# A two-helix minibinder against a TerB family tellurite resistance protein

The binder covered a mostly helical face of a TerB family tellurite resistance protein, where a strip of aromatic and aliphatic side chains ran between charged and polar ones.

Target sequence: MKYSNRTILRFYQLLGKIFYAAAAIDKVVRKEELDELRKSVKSQWLALDQTFDEFETDSAYQIEIVFDWLNDKHPDPGKAIHSLQLFKKKYPELFNEKVKEMIFQTASAITSSYSAKNKSELVFMSRLERALAES

Starting binder: SRIPEEEMRAIGRPFGRRAEYLAELYREAGYGEEEVEERVRRLIPRLLAEFLPFAREELEEEAAEAQ

Folding the sequences together gives this model.
């Protein structure tokens, strides 16, 4: 199914919020977490973007743009998963098994990029997994 | 009430650093320098224009929660 460019744009912006929340659970975003995000965007999310938008710019960079902006602002990341739940209810077919796996693996790589996951990071990953599995 | 225009413009200032990053990605994909410059020139204003409504919504939501 092909969604509008605006819907795909909002999806990538949502992912920026999610990945920021993953990185910022301990309040400080580390260089390793940012590097892992950039690697994931380059290797995975840009390739997916091209299947959505043959004539558009590489909108998957919105993931990094939103992440960087939130990192400069240091907002409370606490509503990111709720935003995902709302968006997924509205656009459920966007969240196929490949997309859900990519979201989970990207967040997992971010939370593990500096050190083994601590308790807060494990709770976040459990909440994310549950939100992605909901129908 | 509204996001100040100065704050919205400040959101866009770091996009120059992204221009160089995107240019390198296009070079790695095999585009010639003229095509790279055209793509980056077209892409950066678009990414900013697409980002500003999101930023506005986030700042407005943050302000409402602070009340």
């Amino acid at each position: 199914m092909k969604y509008s460019n605006r819907t795909i744009l909002r999806f990538y912006q949502l992912l920026g919020k999610i990945f920021y929340a993953a990185a910022a659970i301990d309040k400080v975003v580390r260089k390793e977490e940012l590097d892992e995000l950039r690697k994931s965007v380059k290797s995975q999310w840009l390739a997916l973007d091209q299947t959505f938008d043959e004539f558009e710019t590489d909108s998957a960079y919105q993931i990094e743009i939103v992440f960087d902006w939130l990192n400069d602002k240091h907002p409370d990341p606490g509503k990111a998963i709720h935003s995902l739940q709302l968006f997924k209810k509205k656009y459920p077919e966007l969240f196929n098994e490949k997309v859900k796996e990519m979201i989970f693996q990207t967040a997992s790589a971010i939370t593990s990029s500096y050190s083994a996951k601590n308790k807060s990071e494990l709770v976040f990953m459990s909440r994310l997994e549950r939100a992605l599995a909901e129908s | 009430s509204r996001i100040p225009e100065e704050e919205m413009r400040a959101i866009g200032r770091p996009f120059g650093r992204r221009a160089e990053y995107l240019a390198e990605l296009y070079r790695e994909a095999g585009y010639g320098e003229e095509e790279v410059e055209e793509r980056v020139r077209r892409l950066i204003p678009r990414l900013l224009a697409e980002f500003l409504p999101f930023a506005r919504e986030e700042l407005e939501e943050e302000a409402a929660e602070a009340q």

All structures were computed, and effects on binding were judged in silico rather than measured.

At the start, the binder's first helix laid I11, F15 and L22 against target W69, I65 and Y61, respectively. Its second helix brought L47, F51 and F54 onto the same strip, while its glutamates paired with target R10, K17, K73 and K79. Each step mutated the current lead, the best design up to that point, and was compared with it. Residues below are the binder's unless marked as the target's.

## Step 1: F54D

F54D was computed to be strongly unfavorable. The phenylalanine had rested against target Q13, K17, V66 and W69, and with aspartate there the binder could not be placed reliably. A short, charged side chain was probably a poor substitute for a ring covering so much nonpolar surface.

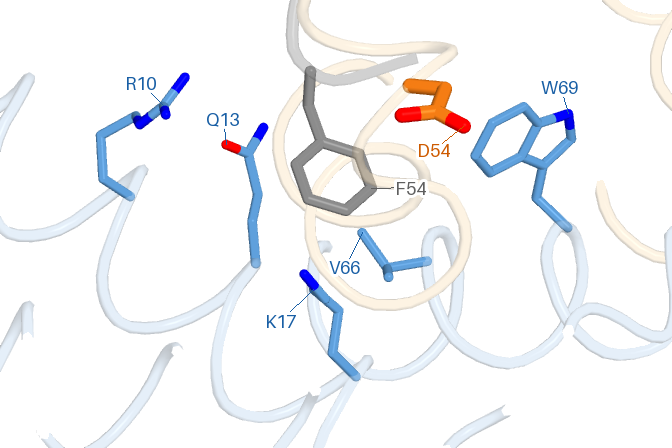
F54D laid onto the earlier pose near target Q13, K17, V66 and W69, with the old side chain gray, the new one orange and target residues blue. These views use one predicted model apiece and draw its polar contacts as dashes; the text follows the consensus of the predictions, so the two can differ.

## Step 2: L22G, R46K and F51M

Together, L22G, R46K and F51M underperformed in silico. M51 still touched target I65, V66 and W69, and K46 added a hydrogen bond to the backbone of target T57. Glycine gave up the leucine's packing against target Y61, leaving a backbone hydrogen bond. That loss may have mattered, though no mutation was isolated.

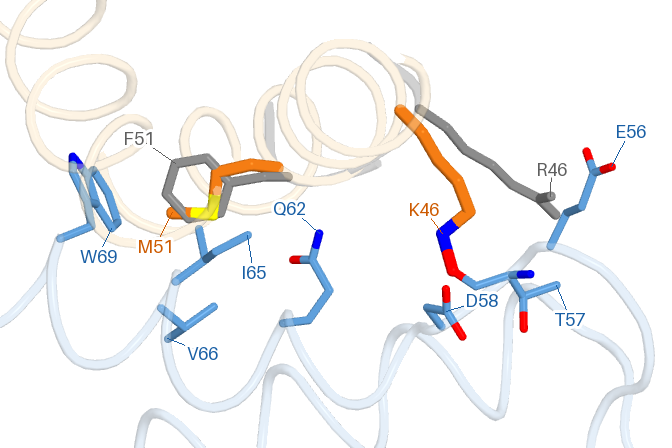
F51M and R46K with target T57, I65, V66 and W69.

## Step 3: A66E

A66E was predicted to be harmless, but brought no gain and was not kept. At this far end of the second helix, neither residue made lasting contact with the target.

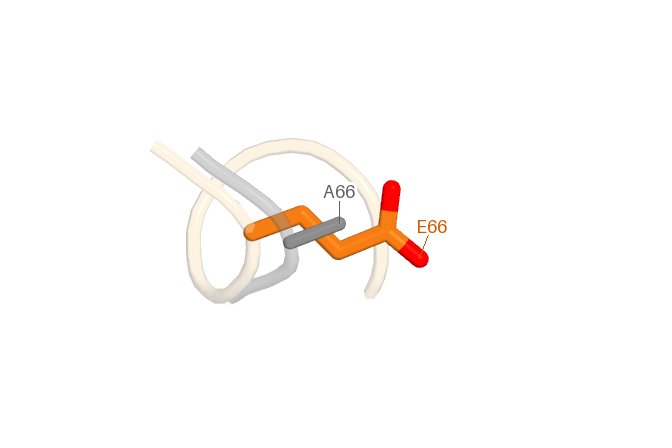
A66E, with no target residue near enough to draw.

## Step 4: E50R, F51I and E62S

With E50R, F51I and E62S, computed binding went down sharply, and no convincing complex emerged. E50 had touched target L9 and Q13, F51 had sat on the hydrophobic strip, and E62 had paired with target K73. The charge reversal, the missing ring or the lost salt bridge could each have contributed.

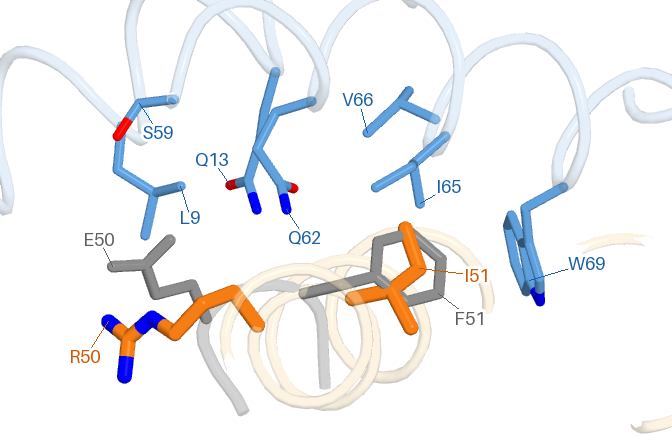
F51I and E50R with target L9, Q13, I65, V66 and W69.

## Step 5: Y21V

Y21V left computed binding about where it was. The tyrosine in the first helix had leaned on target E64, whereas valine found no steady partner, and L25 lost touch with target Y61. New contacts from E7, R13 and P14 to target K73, D72 and D68, respectively, may have compensated. The starting design remained the current lead.

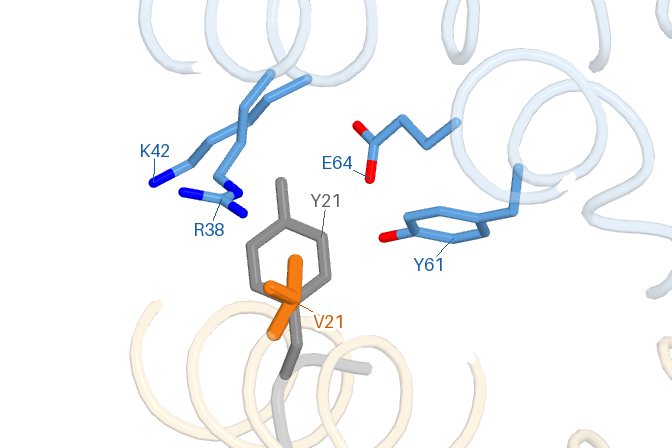
Y21V near target R38, K42, Y61 and E64.

## Step 6: R18K, F51Y and A55I

The predicted effect of R18K, F51Y and A55I was strongly negative. R18 had paired with target D68, while F51 and A55 both lay against target W69. The variant had no dependable binding mode. A hydroxyl and a branched side chain might have crowded the strip, but the lysine could also have been responsible.

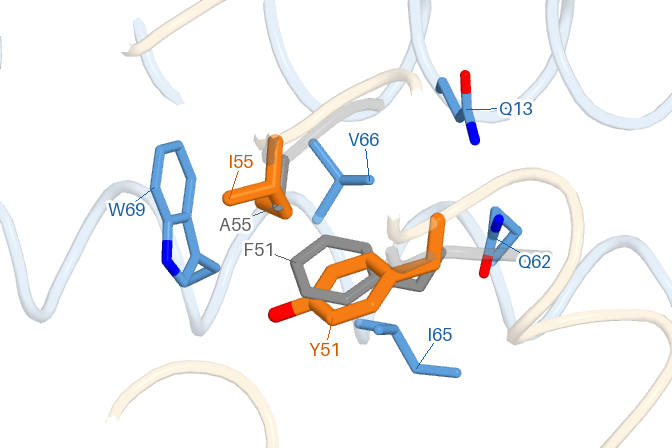
F51Y and A55I near target I65, V66 and W69.

## Step 7: L25D and E37R

The pair L25D and E37R outperformed the starting design in silico and became the current lead. Where leucine had packed against target Y61, D25 hydrogen-bonded to it and formed a salt bridge with target R38, despite lying near the like charge of target E64. L47 also gained contact with target Y61. Position 37 stayed off the interface, which made D25 the more visible explanation without proving it.

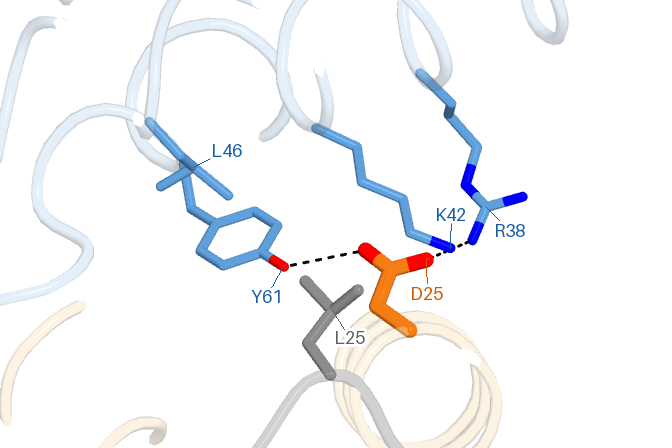
L25D among target R38, K42, L46 and Y61.

## Step 8: R18L and R46Y

R18L with R46Y was predicted to be very harmful, and the binder's position became uncertain. In the current lead, R18 had formed salt bridges with target E64 and D68, and R46 had hydrogen-bonded to the backbone of target T57, in a loop. Leucine could offer those acids no polar partner, and tyrosine may have fitted the loop poorly.

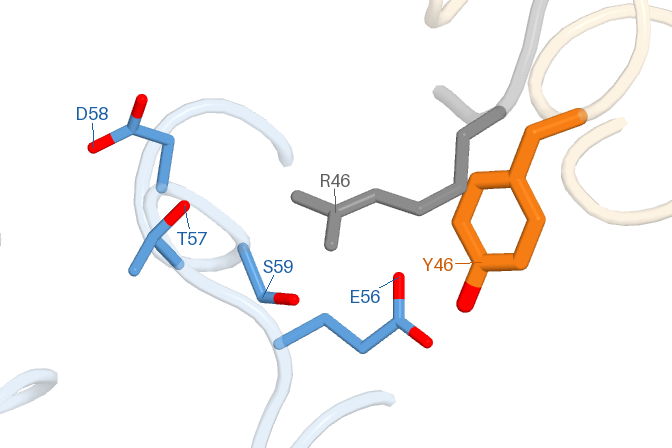
R46Y laid onto the earlier pose beside target E56, T57, D58 and S59.

## Step 9: L22R, A55G and E58D

Computed binding fell steeply with L22R, A55G and E58D, leaving no trustworthy complex to inspect. L22 had covered target Y61, A55 and E58 had flanked target W69, and E58 had also paired with target K17. Putting a charge into one packing site while trimming another plausibly disturbed both helices, and glycine may also have loosened the second.

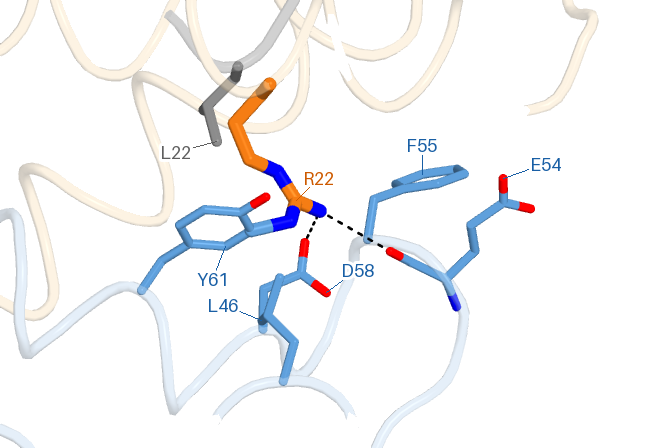
L22R near target L46, F55, D58 and Y61.

## Step 10: R18Q

R18Q was computed to be strongly favorable and was carried forward. Glutamine kept the arginine's packing against target E64 and I65, but replaced its salt bridges with a hydrogen bond to target E64. Neighboring R17 took over the pairing with target D68, while Y26 lost its hydrogen bond to target D58. A neutral polar side chain seemed to suit this edge of the strip, with the positive charge supplied from next door.

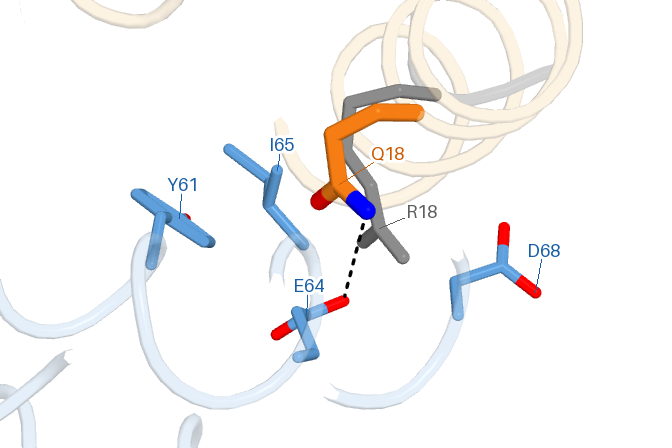
R18Q with target Y61, E64, I65 and D68.

## Step 11: Y21E, L43E and E50R

The combination of Y21E, L43E and E50R underperformed badly in silico and gave no well-defined complex. Y21 had lain against target R38, L43 against target D58 and Y61, and E50 against target L9. E50R had also appeared in step 4, which cast suspicion on arginine here, although it came with other mutations both times.

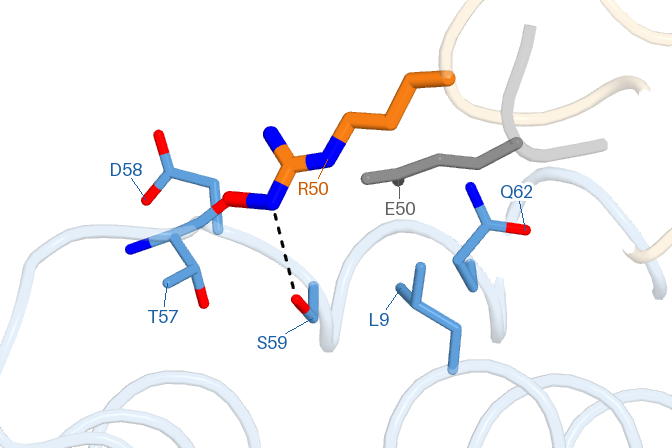
E50R near target L9, D58, S59 and Q62.

## Step 12: D25L, E38R and E50G

Computed binding went up with D25L, E38R and E50G, and all three entered the current lead. The restored L25 packed against target K42, giving up the aspartate's salt bridges to target R38 and K42. G50 lost contact with target L9 but kept the backbone hydrogen bond to target Q13. The binder's own R38 had no steady partner, and R46 lost its hydrogen bond to target T57. These contacts did not explain the gain, but D25 was evidently dispensable.

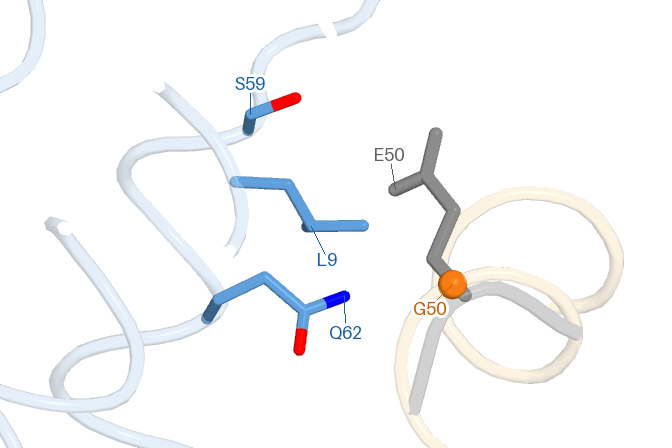
E50G beside target L9, S59 and Q62.

## Step 13: P14D and E58W

P14D and E58W had a large negative predicted effect. Proline had rested on target D68 and W69, whereas aspartate sat near target D72, acid against acid. W58 spread over target W69, L70, K73 and P75 but gave up the salt bridge to target K17. The pairings of R17 with target D68 and E62 with target K73 also vanished, so electrostatic losses probably outweighed the added packing.

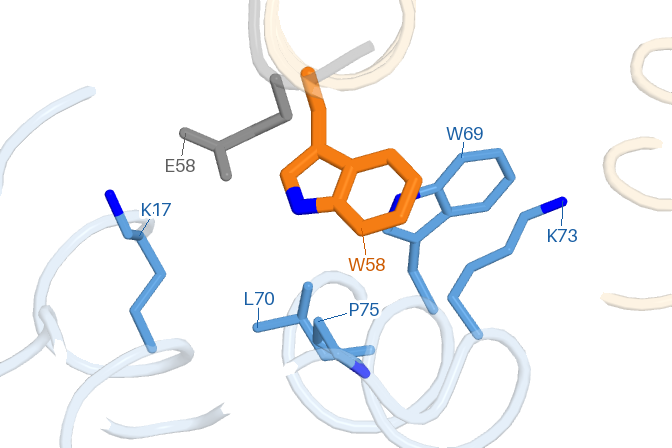
E58W with target K17, W69, L70, K73 and P75.

## Step 14: L47Y and E57N

L47Y plus E57N was computed to be unfavorable. Tyrosine preserved the leucine's contacts with target Y61, Q62 and I65 and reached target D58, but L43 came away from target Y61. N57 lost the glutamate's salt bridge to target R10. Either change could have accounted for the decline.

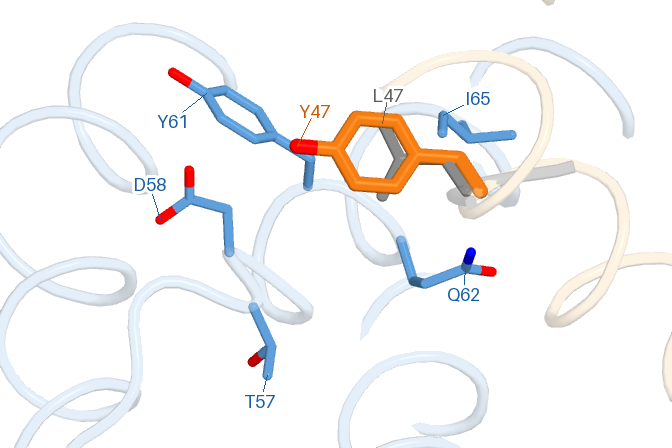
L47Y near target D58, Y61, Q62 and I65.

## Step 15: L43A and E58T

With L43A and E58T, the design underperformed by a wide margin in silico. Alanine no longer reached target D58 and Y61, and threonine kept contact with target W69 but not K17. As in steps 9 and 13, replacing E58 coincided with a large drop, suggesting that its reach and charge mattered.

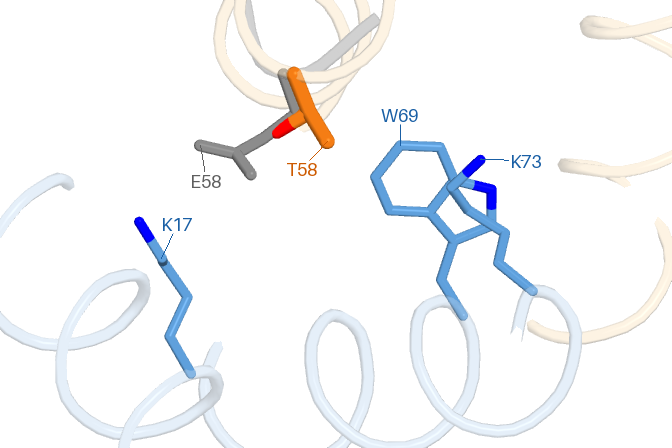
E58T beside target K17, W69 and K73.

## Step 16: L47S

L47S alone was predicted to be very harmful. Leucine had spanned target Y61 and I65, and the serine variant could not be docked with confidence. Since serine could in principle keep the backbone hydrogen bond to target Q62, lost hydrophobic bulk was the likely cause.

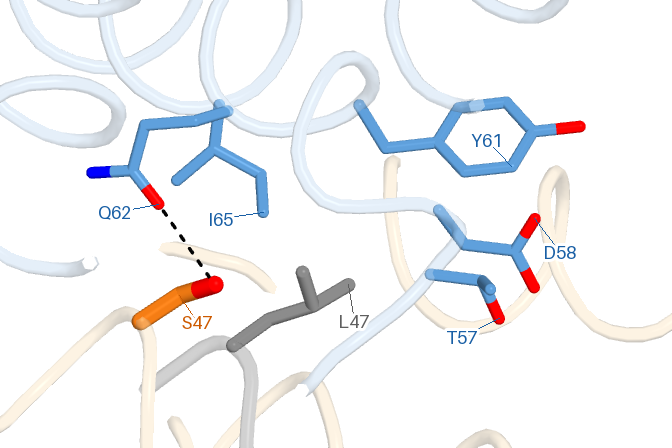
L47S with target Y61, Q62 and I65.

## Step 17: I11Y

Computed binding went down with I11Y. Both side chains met target W69 from the first helix, so the contacts offered no clear reason. The larger, more polar ring may simply have fitted less well.

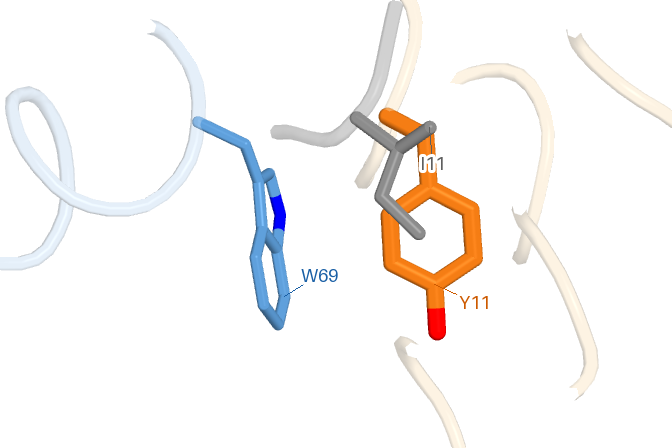
I11Y against target W69.

## Step 18: Q18K

The predicted effect of Q18K was strongly negative. Lysine formed salt bridges with target E64 and D68, and Y26 regained its hydrogen bond to target D58. However, the glutamine's packing was gone, P14 left target D68 and W69, and R17 lost target D68. Read with step 10, this suggested that a positive residue at 18 competed with R17 for the same acid.

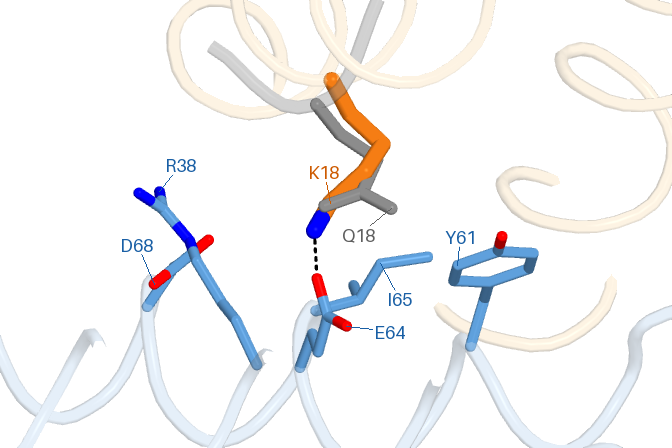
Q18K among target Y61, E64, I65 and D68.

## Step 19: P14V, R37E and L43E

Taken together, P14V, R37E and L43E were computed to be roughly neutral and were not kept. Valine retained the proline's contacts with target D68 and W69, and position 37 remained off the interface. E43 traded packing for an approach to the like charge of target D58, perhaps offset by new contacts of E7 with target K73 and Y21 with target E64. This tolerance at 43 pointed toward E58T as the larger problem in step 15.

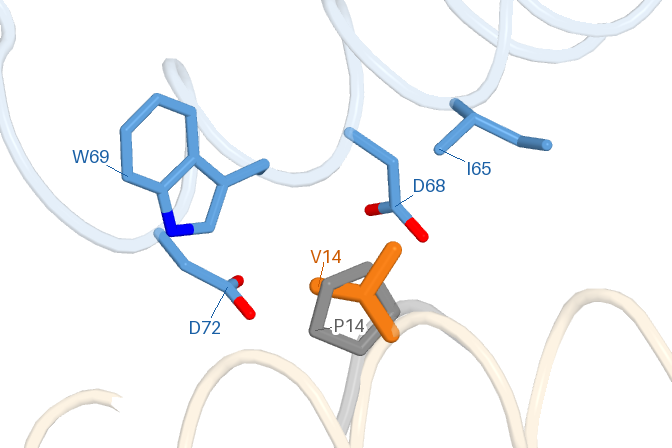
P14V near target I65, D68, W69 and D72.

## The final design

The best design was the one from step 12, carrying R18Q, E37R, E38R and E50G, with position 25 back at leucine. It far outperformed the start in silico, and its interface was predicted with confidence.

Final binder: SRIPEEEMRAIGRPFGRQAEYLAELYREAGYGEEEVRRRVRRLIPRLLAGFLPFAREELEEEAAEAQ

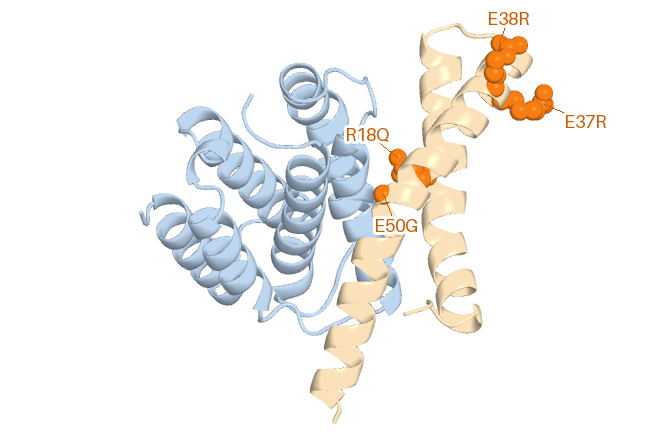
The whole final complex, with the target pale blue, the binder pale orange and side chains that differ from the start as orange spheres.

## What this target wants from a binder

The predictions favored hydrophobic cover over target Y61, I65, V66 and W69. Single mutations gave the clearest support for phenylalanine at 54 and leucine at 47, where small polar or charged replacements were very costly, and for isoleucine over tyrosine at 11. P14, F15, L22, F51, A55 and L59 completed that surface. Every variant altering 22, 51 or 55 lost ground, though always alongside other mutations.

Beside the acidic target residues E64, D68 and D72, the preferred arrangement was a neutral glutamine at 18 with arginine at 17. Facing basic target R10, K17, K73 and K79, the best design kept glutamates at 57, 58, 62 and 65, with repeated but indirect support for E58. Position 50 could make its backbone hydrogen bond as glycine, and positions 21, 25, 43 and 66 showed some latitude.

The predictions argued against arginine or lysine at 18 and, less certainly, against an acid at 14 or arginine at 50. They favored keeping the strip closely packed and the surrounding charges paired over adding a salt bridge or a larger ring at the expense of neighboring contacts.